# A nanobody against a YCII-related protein

The starting design is a 113-residue nanobody set against two helical stretches of a YCII-related domain-containing protein from a Flavobacteriales bacterium.

Target: MNEYILLIRAKGDPMAKLPKDKQRSHIEKTGAFIKSMHEEGVMTDAQPLKPQGAIVSKAEDKMVHIAIDTDREVIAGYYIIHAKTLDDAIKVAKSDPRFEEGNWKIEVRPVMQVEGINQ

Starting nanobody: DVQLQASGGGSVQAGGSLRLSCVASQNITGMSALGWYRQVPGSQRERVALILKDFTLYAGSVEGRFTISRDNAKNSIYLQMNNLKPEDSAVYYCRATSWSSYWGQGTQVTVSS

Here is the predicted structure of the unmutated complex.
Amino acid sequence: MNEYILLIRAKGDPMAKLPKDKQRSHIEKTGAFIKSMHEEGVMTDAQPLKPQGAIVSKAEDKMVHIAIDTDREVIAGYYIIHAKTLDDAIKVAKSDPRFEEGNWKIEVRPVMQVEGINQ
Amino acid sequence: DVQLQASGGGSVQAGGSLRLSCVASQNITGMSALGWYRQVPGSQRERVALILKDFTLYAGSVEGRFTISRDNAKNSIYLQMNNLKPEDSAVYYCRATSWSSYWGQGTQVTVSS
């Protein structure tokens, strides 16, 4: 089994224009999915993220930061999952009920094993 | 509360086929995961197959021989078991999960050599 991060990407709040019963249903469905995947050992972590944040970098020997541009697509949350292959990890992502409503994307990335960092 | 009723077990010779069915008392479309498990006396239940919307997972011992499927209109979960072996003999249980986990009562599969 290999570890993958699933990065949930969105522009703005895809649920904001939907009726409140649809918004509530979305939370219930995605919550149940996360809980079920955790119980099956497929998913080990999942968190929603606020769109506000900062990007830290180094420019001309100086540490700087800028605000995340919330007018662009941002990372709105993540899952950590375990699957045998990238193709299986993609299938897990396709099973997310979040895609029933809203304009979501999920970026699927294998976690690299590096001695001294995560081994 | 969701009630699950498993059926389709029986006795078959090695190399044979069986199709298990599991009928739910409520709509399964909203369930996060559906699966089949098996247990021999004195052992823990082991997962045989799991199905989500687009993802299926099989135990290594049954991969290529067993196929899990669902029919949301009939509130049913199926396990097609081909090329059965004596080591597949067990009680087979269906499971449906969301916030809660629901189990069927089981159906016996016996494979003779």
């Amino acid at each position: 089994m290999n570890e993958y991060i699933l990065l949930i990407r969105a522009k703005g709040d895809p649920m904001a224009k939907l009726p409140k019963d649809k918004q509530r249903s979305h939370i219930e469905k995605t919550g149940a999915f996360i809980k079920s995947m955790h119980e099956e050992g497929v998913m080990t972590d999942a968190q929603p993220l606020k769109p506000q944040g900062a990007i830290v970098s180094k420019a001309e020997d100086k540490m700087v930061h800028i605000a995340i541009d919330t007018d662009r697509e941002v990372i709105a949350g993540y899952y950590i999952i375990h699957a045998k292959t990238l193709d299986d990890a993609i299938k897990v992502a396709k099973s997310d009920p979040r895609f029933e409503e809203g304009n979501w994307k999920i970026e699927v990335r294998p976690v690299m094993q590096v001695e001294g960092i995560n081994q | 509360d969701v009630q699950l009723q498993a059926s389709g077990g029986g006795s078959v010779q090695a190399g044979g086929s069986l199709r298990l069915s599991c009928v739910a008392s409520q709509n399964i479309t909203g369930m996060s995961a559906l699966g089949w498990y098996r247990q021999v006396p004195g052992s823990q239940r082991e997962r045989v197959a799991l199905i989500l919307k687009d993802f299926t997972l099989y135990a290594g011992s049954v991969e290529g021989r067993f196929t899990i499927s669902r029919d949301n209109a009939k509130n049913s979960i199926y396990l097609q078991m081909n090329n059965l072996k004596p080591e597949d003999s067990a009680v087979y249980y269906c499971r449906a999960t969301s916030w809660s986990s629901y189990w069927g009562q089981g159906t016996q599969v016996t494979v003779s050599s």

Numbering runs sequentially along each chain, not by an antibody scheme. The binder's CDR1 and CDR3 lie along the target helix bearing S36 and E40, while CDR2 reaches target M37, K91, V92 and S95. Binder Y37 hydrogen-bonds to target E40, and binder R47 and R95 form salt bridges with it.

All structures and binding effects here come from computation, not experiment. Each variant mutates the binder and is compared with the parent sequence, the best design so far.

## The three loops

Binder S32, in CDR1, hydrogen-bonds to target S36 and the backbone of target A32 and F33. Where does S32N stand against the parent sequence? Ahead, in predicted binding, and it is kept. Asparagine trades those bonds for packing on target S36, and binder T97 picks up target E39. The larger side chain may fit this surface better.

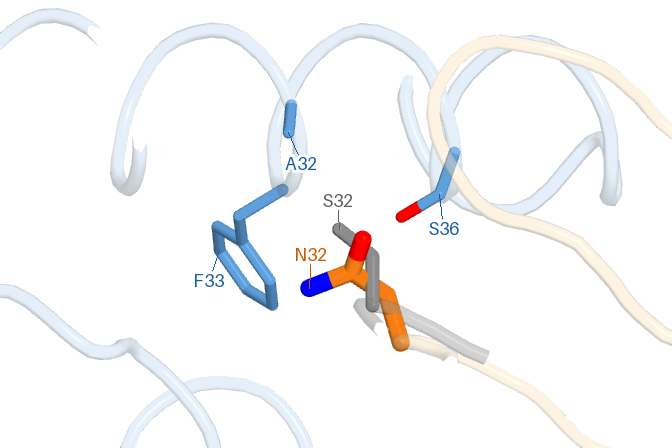
S32N beside target A32, F33 and S36, with the old side chain gray, the new one orange and target residues blue. These views use one predicted model apiece and draw its polar contacts as dashes; the text follows the consensus of the predictions, so the two can differ.

Binder L57, in CDR2, rests on target D88 and K91, while S100, in CDR3, has no lasting contact. Should L57I with S100D count as a gain-of-binding variant? Yes, a predicted gain, and both carry forward. Isoleucine keeps the same partners, D100 makes no steady contact, and binder W99 gains a backbone hydrogen bond to target K35. Neither mutation can be credited alone.

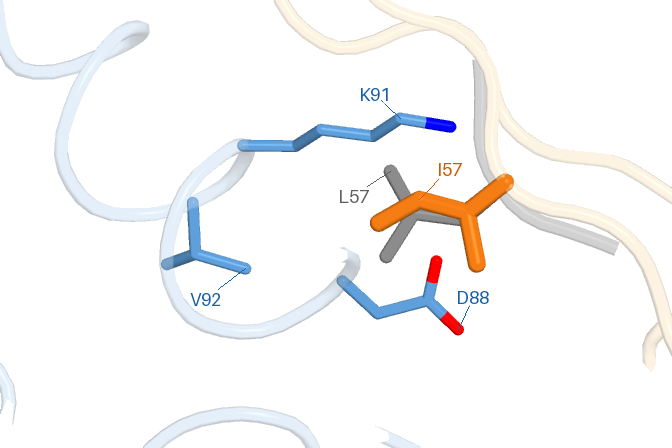
L57I with target D88, K91 and V92.

Binder N32 lies against target S36. Which direction does binding move with the reversal N32S? Downward, in the model, so N32 stays. Serine hydrogen-bonds to target S36 but loses the packing, again suggesting that asparagine's extra bulk helps.

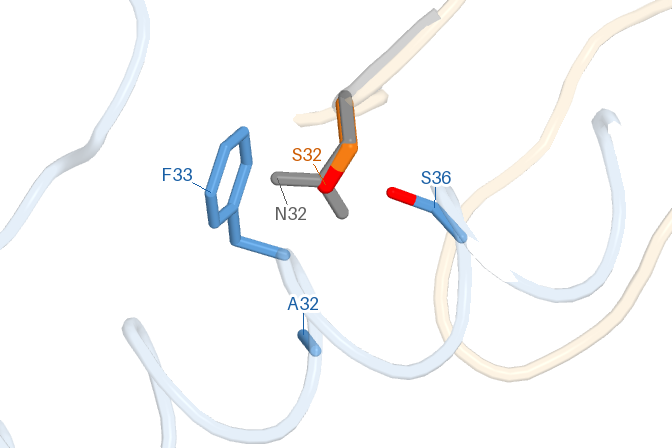
N32S with target A32, F33 and S36.

Binder S101, in CDR3, only grazes target E39. How does S101L affect the thermodynamic favorability of binding? The computed favorability falls sharply. Leucine also just brushes that glutamate, and binder T97 loses its packing there, though binder N32 and S98 gain hydrogen bonds to target S36. These changes do not explain so large a drop.

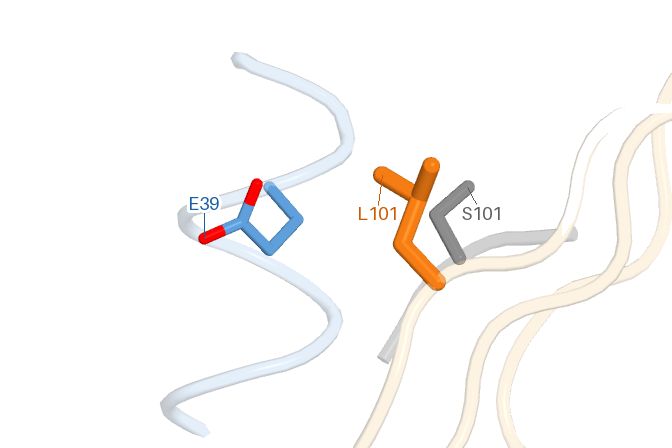
S101L with target E39.

## CDR2 between the helices

Binder L52 nestles against target M37 and V92. Would L52Y lose grip on the target? Yes, its predicted grip loosens greatly. Tyrosine meets target F33, M37 and S95, while binder N32, A33 and F55 lose packing on target S36, E40 and K94, respectively. The ring probably needs more room than this site offers.

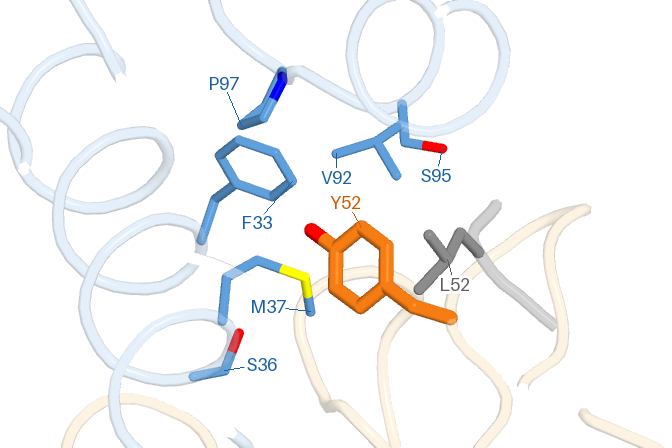
L52Y among target F33, M37, V92 and S95.

Binder F55, in CDR2, lies on target K91 and K94, and S98, in CDR3, skims target A32, K35 and S36. Would binding suffer with F55L and S98Y? Yes, it is predicted to. L55 contacts target D88 and K91, and Y98 packs on target A32 with a backbone hydrogen bond to target S36. Binder T56 loses its backbone bond to target K91, and L52 leaves target V92, so a disturbed CDR2 may outweigh the additions.

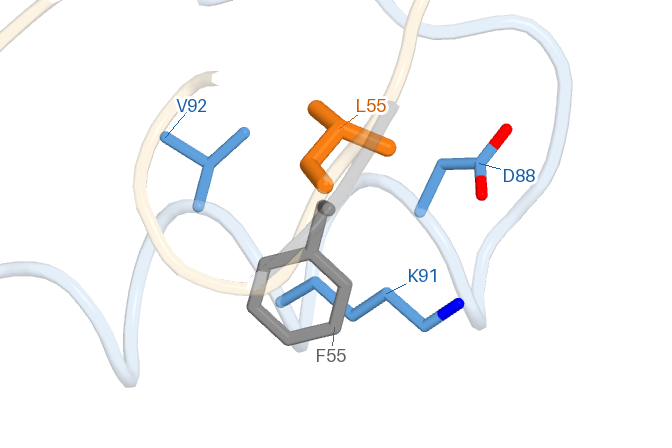
F55L with target D88, K91 and V92, the old binder laid onto the new pose.

Binder N32 sits on target S36, and L52 on target M37 and V92. Where does N32V with L52A stand? Far behind the parent sequence in predicted binding. The pose shifts, with V32 on target K29, A32 and F33, and A52 hardly reaching target S95. Lost hydrophobic bulk at 52 is a plausible cause, but this variant cannot separate the mutations.

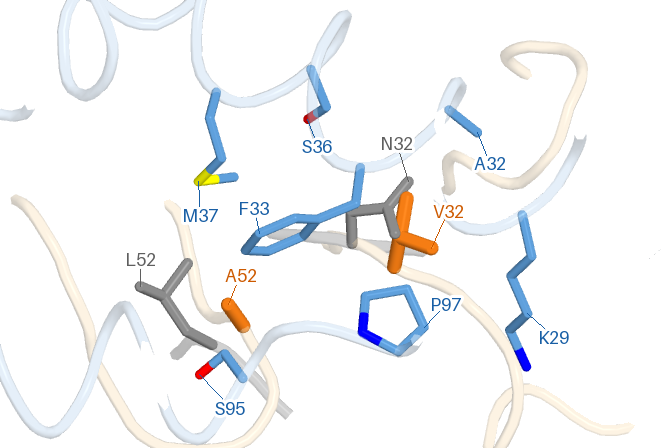
N32V and L52A with target K29, A32, F33, S36, M37 and S95.

## CDR3 and the target's E39 and E40

Binder A59, in CDR2, scarcely meets target K84, while T97 packs on target S36 and E39 and hydrogen-bonds to target E40. Is A59V with T97S a gain-of-binding variant? No, it is predicted to lose binding. V59 remains peripheral. S97 hydrogen-bonds to target S36 and E40 but gives up the packing, and binder R47 loses its salt bridge. Threonine's methyl group may help organize this patch, though A59V could contribute.

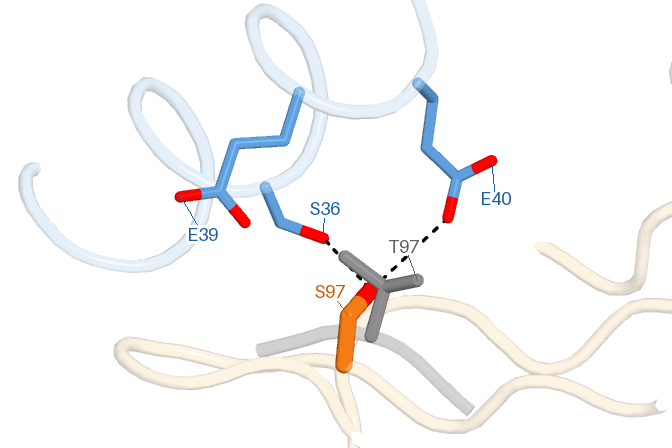
T97S with target S36, E39 and E40.

Binder T97 thus touches both target glutamates. Which way does binding move with T97K? Steeply downward in the prediction, which yields no reliable pose. Although lysine complements the charge, it may be too long for a spot already served by binder R47 and R95.

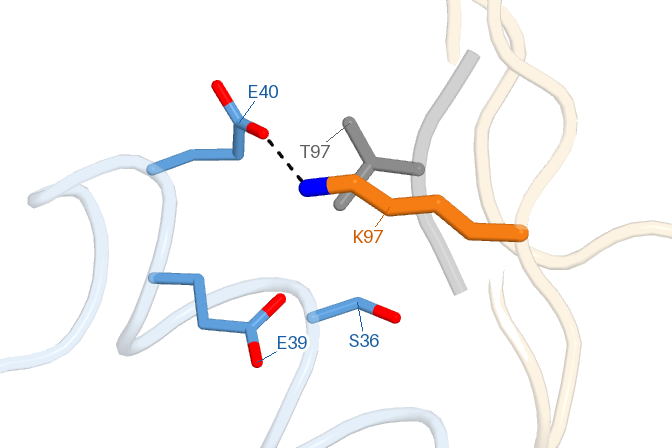
T97K with target S36, E39 and E40.

Binder R95, in CDR3, forms salt bridges with target E39 and E40 and hydrogen-bonds to the former's backbone. What does R95Q do to the favorability of binding? The computed value drops a long way. Glutamine manages only a hydrogen bond to target E40, and binder R47's salt bridge disappears too. A neutral amide apparently cannot replace arginine's charge and reach.

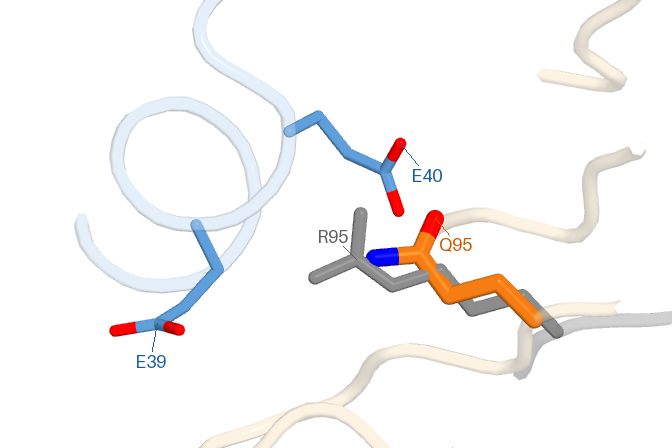
R95Q with target E39 and E40.

## CDR2 and the face around target K91

Binder F55 rests against target K91 and K94. Would F55R loosen the grip? Yes, severely in the model, and no trustworthy pose emerges. Repulsion between arginine and those lysines is a likely reason.

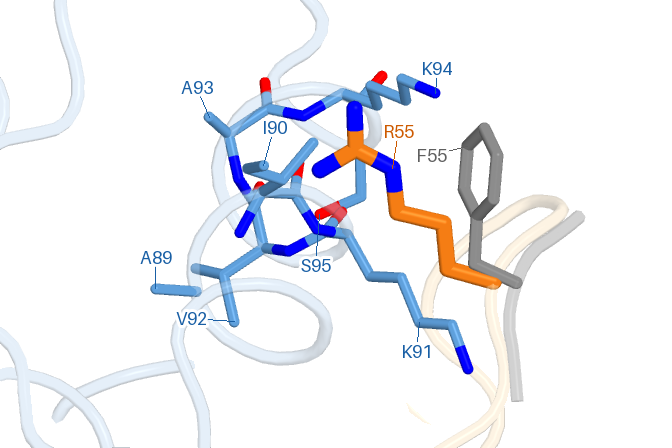
F55R near target K91, K94 and S95, the variant laid onto the earlier design's pose.

Binder I57 contacts target D88 and K91, and T97 contacts target S36, E39 and E40. Would binding suffer with I57E and T97R? Yes, predicted binding suffers badly, and the binder cannot be placed with confidence. Arginine may crowd position 97 as lysine seemed to, and glutamate may repel target D88, but their shares are unknown.

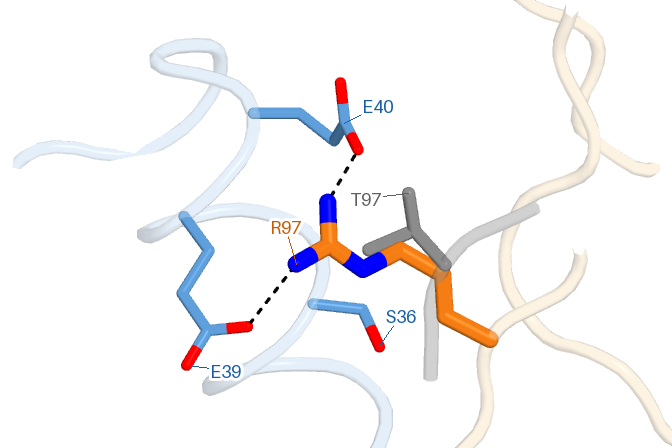
T97R with target S36, E39 and E40.

Binder F55 covers target K91 and K94, while S98 lightly touches target A32, K35 and S36. Where does F55D with S98G stand? Ahead in predicted binding, and it becomes the parent sequence. D55 packs on target K91, and G98 stays marginal. Binder N32 adds a hydrogen bond to target S36, and T97 packs on target E40. Aspartate may suit the nearby lysines, although no salt bridge appears, and glycine may let CDR3 settle. Either could be responsible.

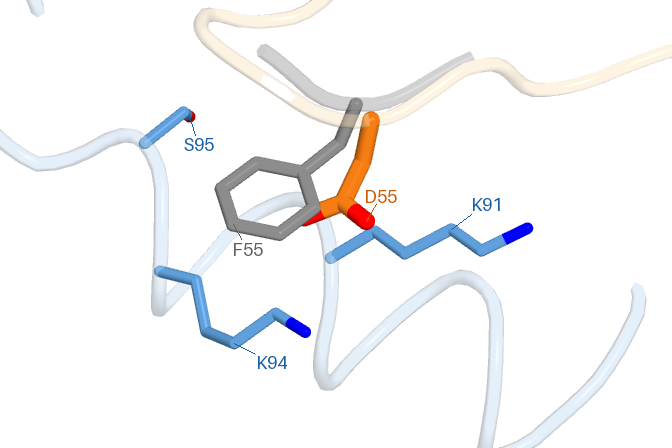
F55D with target K91, K94 and S95.

Binder D55 now leans on target K91. Is D55W a gain-of-binding variant? No, the model has it losing binding. Tryptophan spreads across target K91, K94 and S95, while binder W99 loses target G31. Charge seems to be worth more here than coverage.

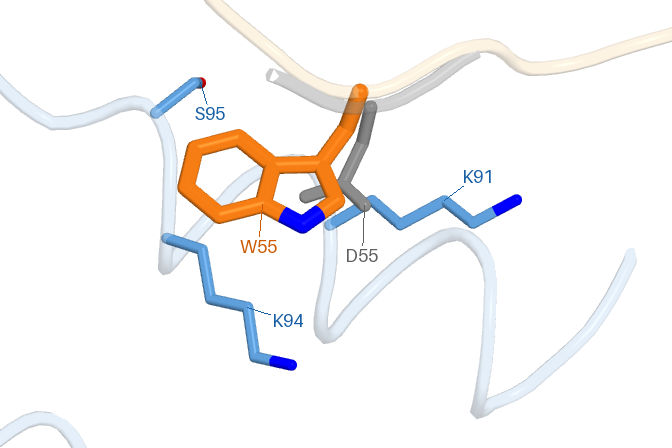
D55W with target K91, K94 and S95.

Binder L52 still sits against target M37 and V92. Which direction does binding move with L52Y in this newer parent sequence? Far downward again in the prediction, this time without a dependable pose. Shrinking the nearby residue 55 does not appear to make room for the ring.

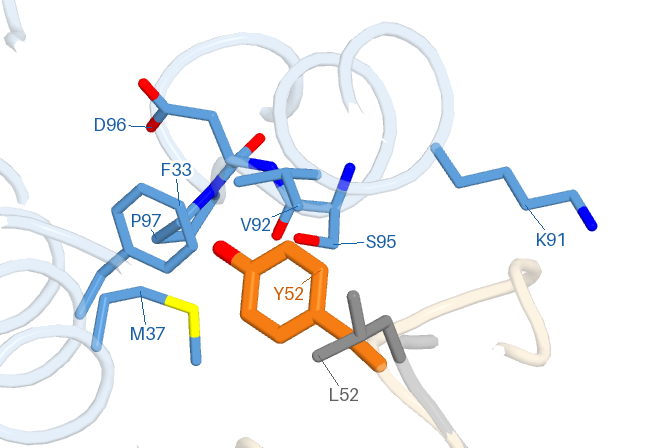
L52Y near target F33, M37, V92 and S95, the variant laid onto the earlier design's pose.

## CDR3 and its neighbors

Binder K53, in CDR2, packs on target S95, and T97 lies against target S36 and E40, hydrogen-bonding to the latter. How do K53N and T97S affect the favorability of binding? It is predicted to fall heavily. N53 still meets target S95, and S97 keeps the hydrogen bond but not the packing. Binder N32 also loses its bond to target S36. The missing methyl is again a suspect, though T97S is never tested alone.

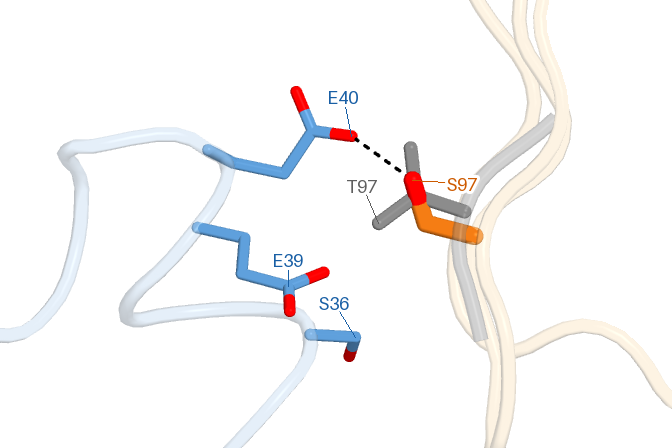
T97S with target S36, E39 and E40.

Binder D100 and S101 only brush target K35 and E39, respectively. Would D100M with S101F lose grip? Yes, the modelled grip loosens. M100 finds no stable partner, while F101 packs on target K35 and E39. Hydrophobic side chains may be a poor match for this charged edge, even when they add contact.

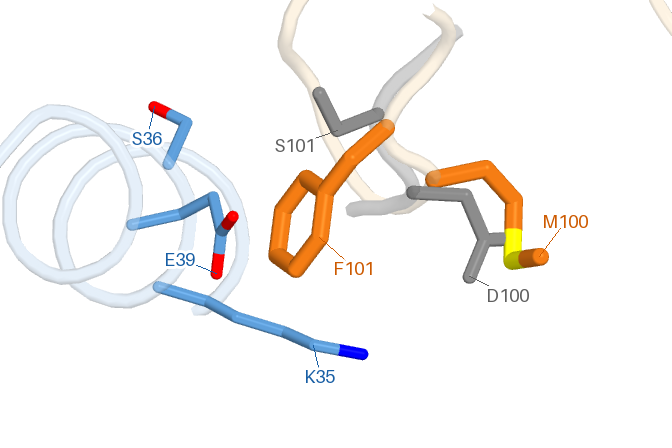
S101F and D100M with target K35, S36 and E39.

Binder L50, in CDR2, grazes target E40. W99, in CDR3, lies across target G31, A32 and K35, with a backbone hydrogen bond to that lysine. Would binding suffer with L50N and W99D? Yes, greatly by prediction, and no credible pose remains. Aspartate probably cannot replace a broad ring lying on the helix, though L50N may share the blame.

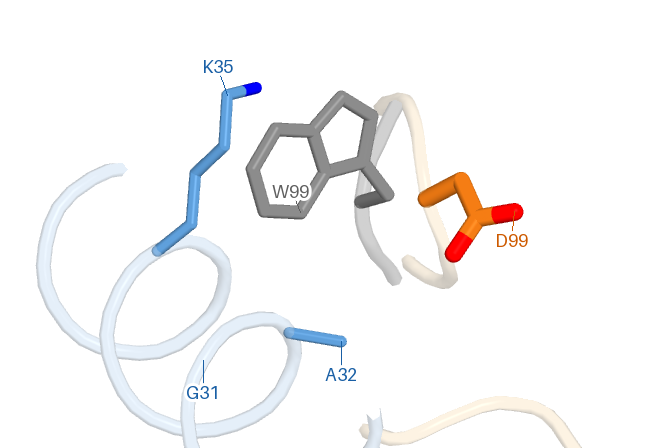
W99D near target G31, A32 and K35, the variant laid onto the earlier design's pose.

## What the target wants

The best design carries S32N, F55D, L57I, S98G and S100D. Its predicted binding is far better than the starting design's, and its interface is modelled with confidence.

Final nanobody: DVQLQASGGGSVQAGGSLRLSCVASQNITGMNALGWYRQVPGSQRERVALILKDDTIYAGSVEGRFTISRDNAKNSIYLQMNNLKPEDSAVYYCRATGWDSYWGQGTQVTVSS

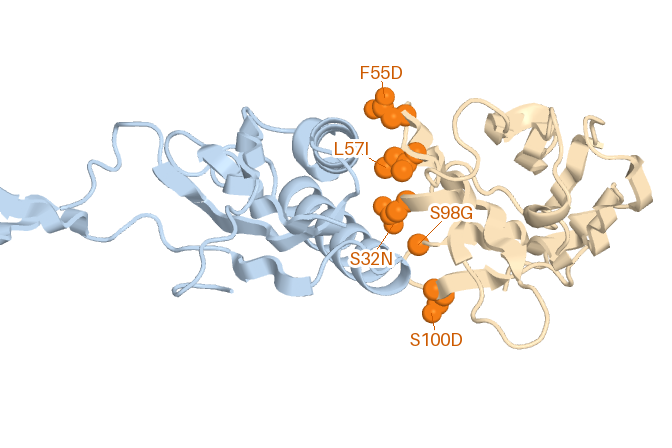
The final complex, with the target pale blue, the binder pale orange and side chains that differ from the start as orange spheres.

The predictions favor a polar network around target E39 and E40, built on binder R95 and joined by Y37, R47 and a compact T97. They prefer asparagine to serine at binder position 32, against target S36, and a medium-sized hydrophobic leucine at 52, against target M37 and V92. Near target K91, they favor aspartate at binder position 55 over tryptophan. Binder I57, G98 and D100 belong to the best design, and W99 seems worth keeping on target G31, A32 and K35, but none is tested singly.

The predictions argue against positive charge at binder position 55, long basic side chains at 97, loss of the charge at 95, tyrosine at 52 and hydrophobic bulk at 101. On this surface, a side chain's fit and charge appear to matter more than how much of the target it touches.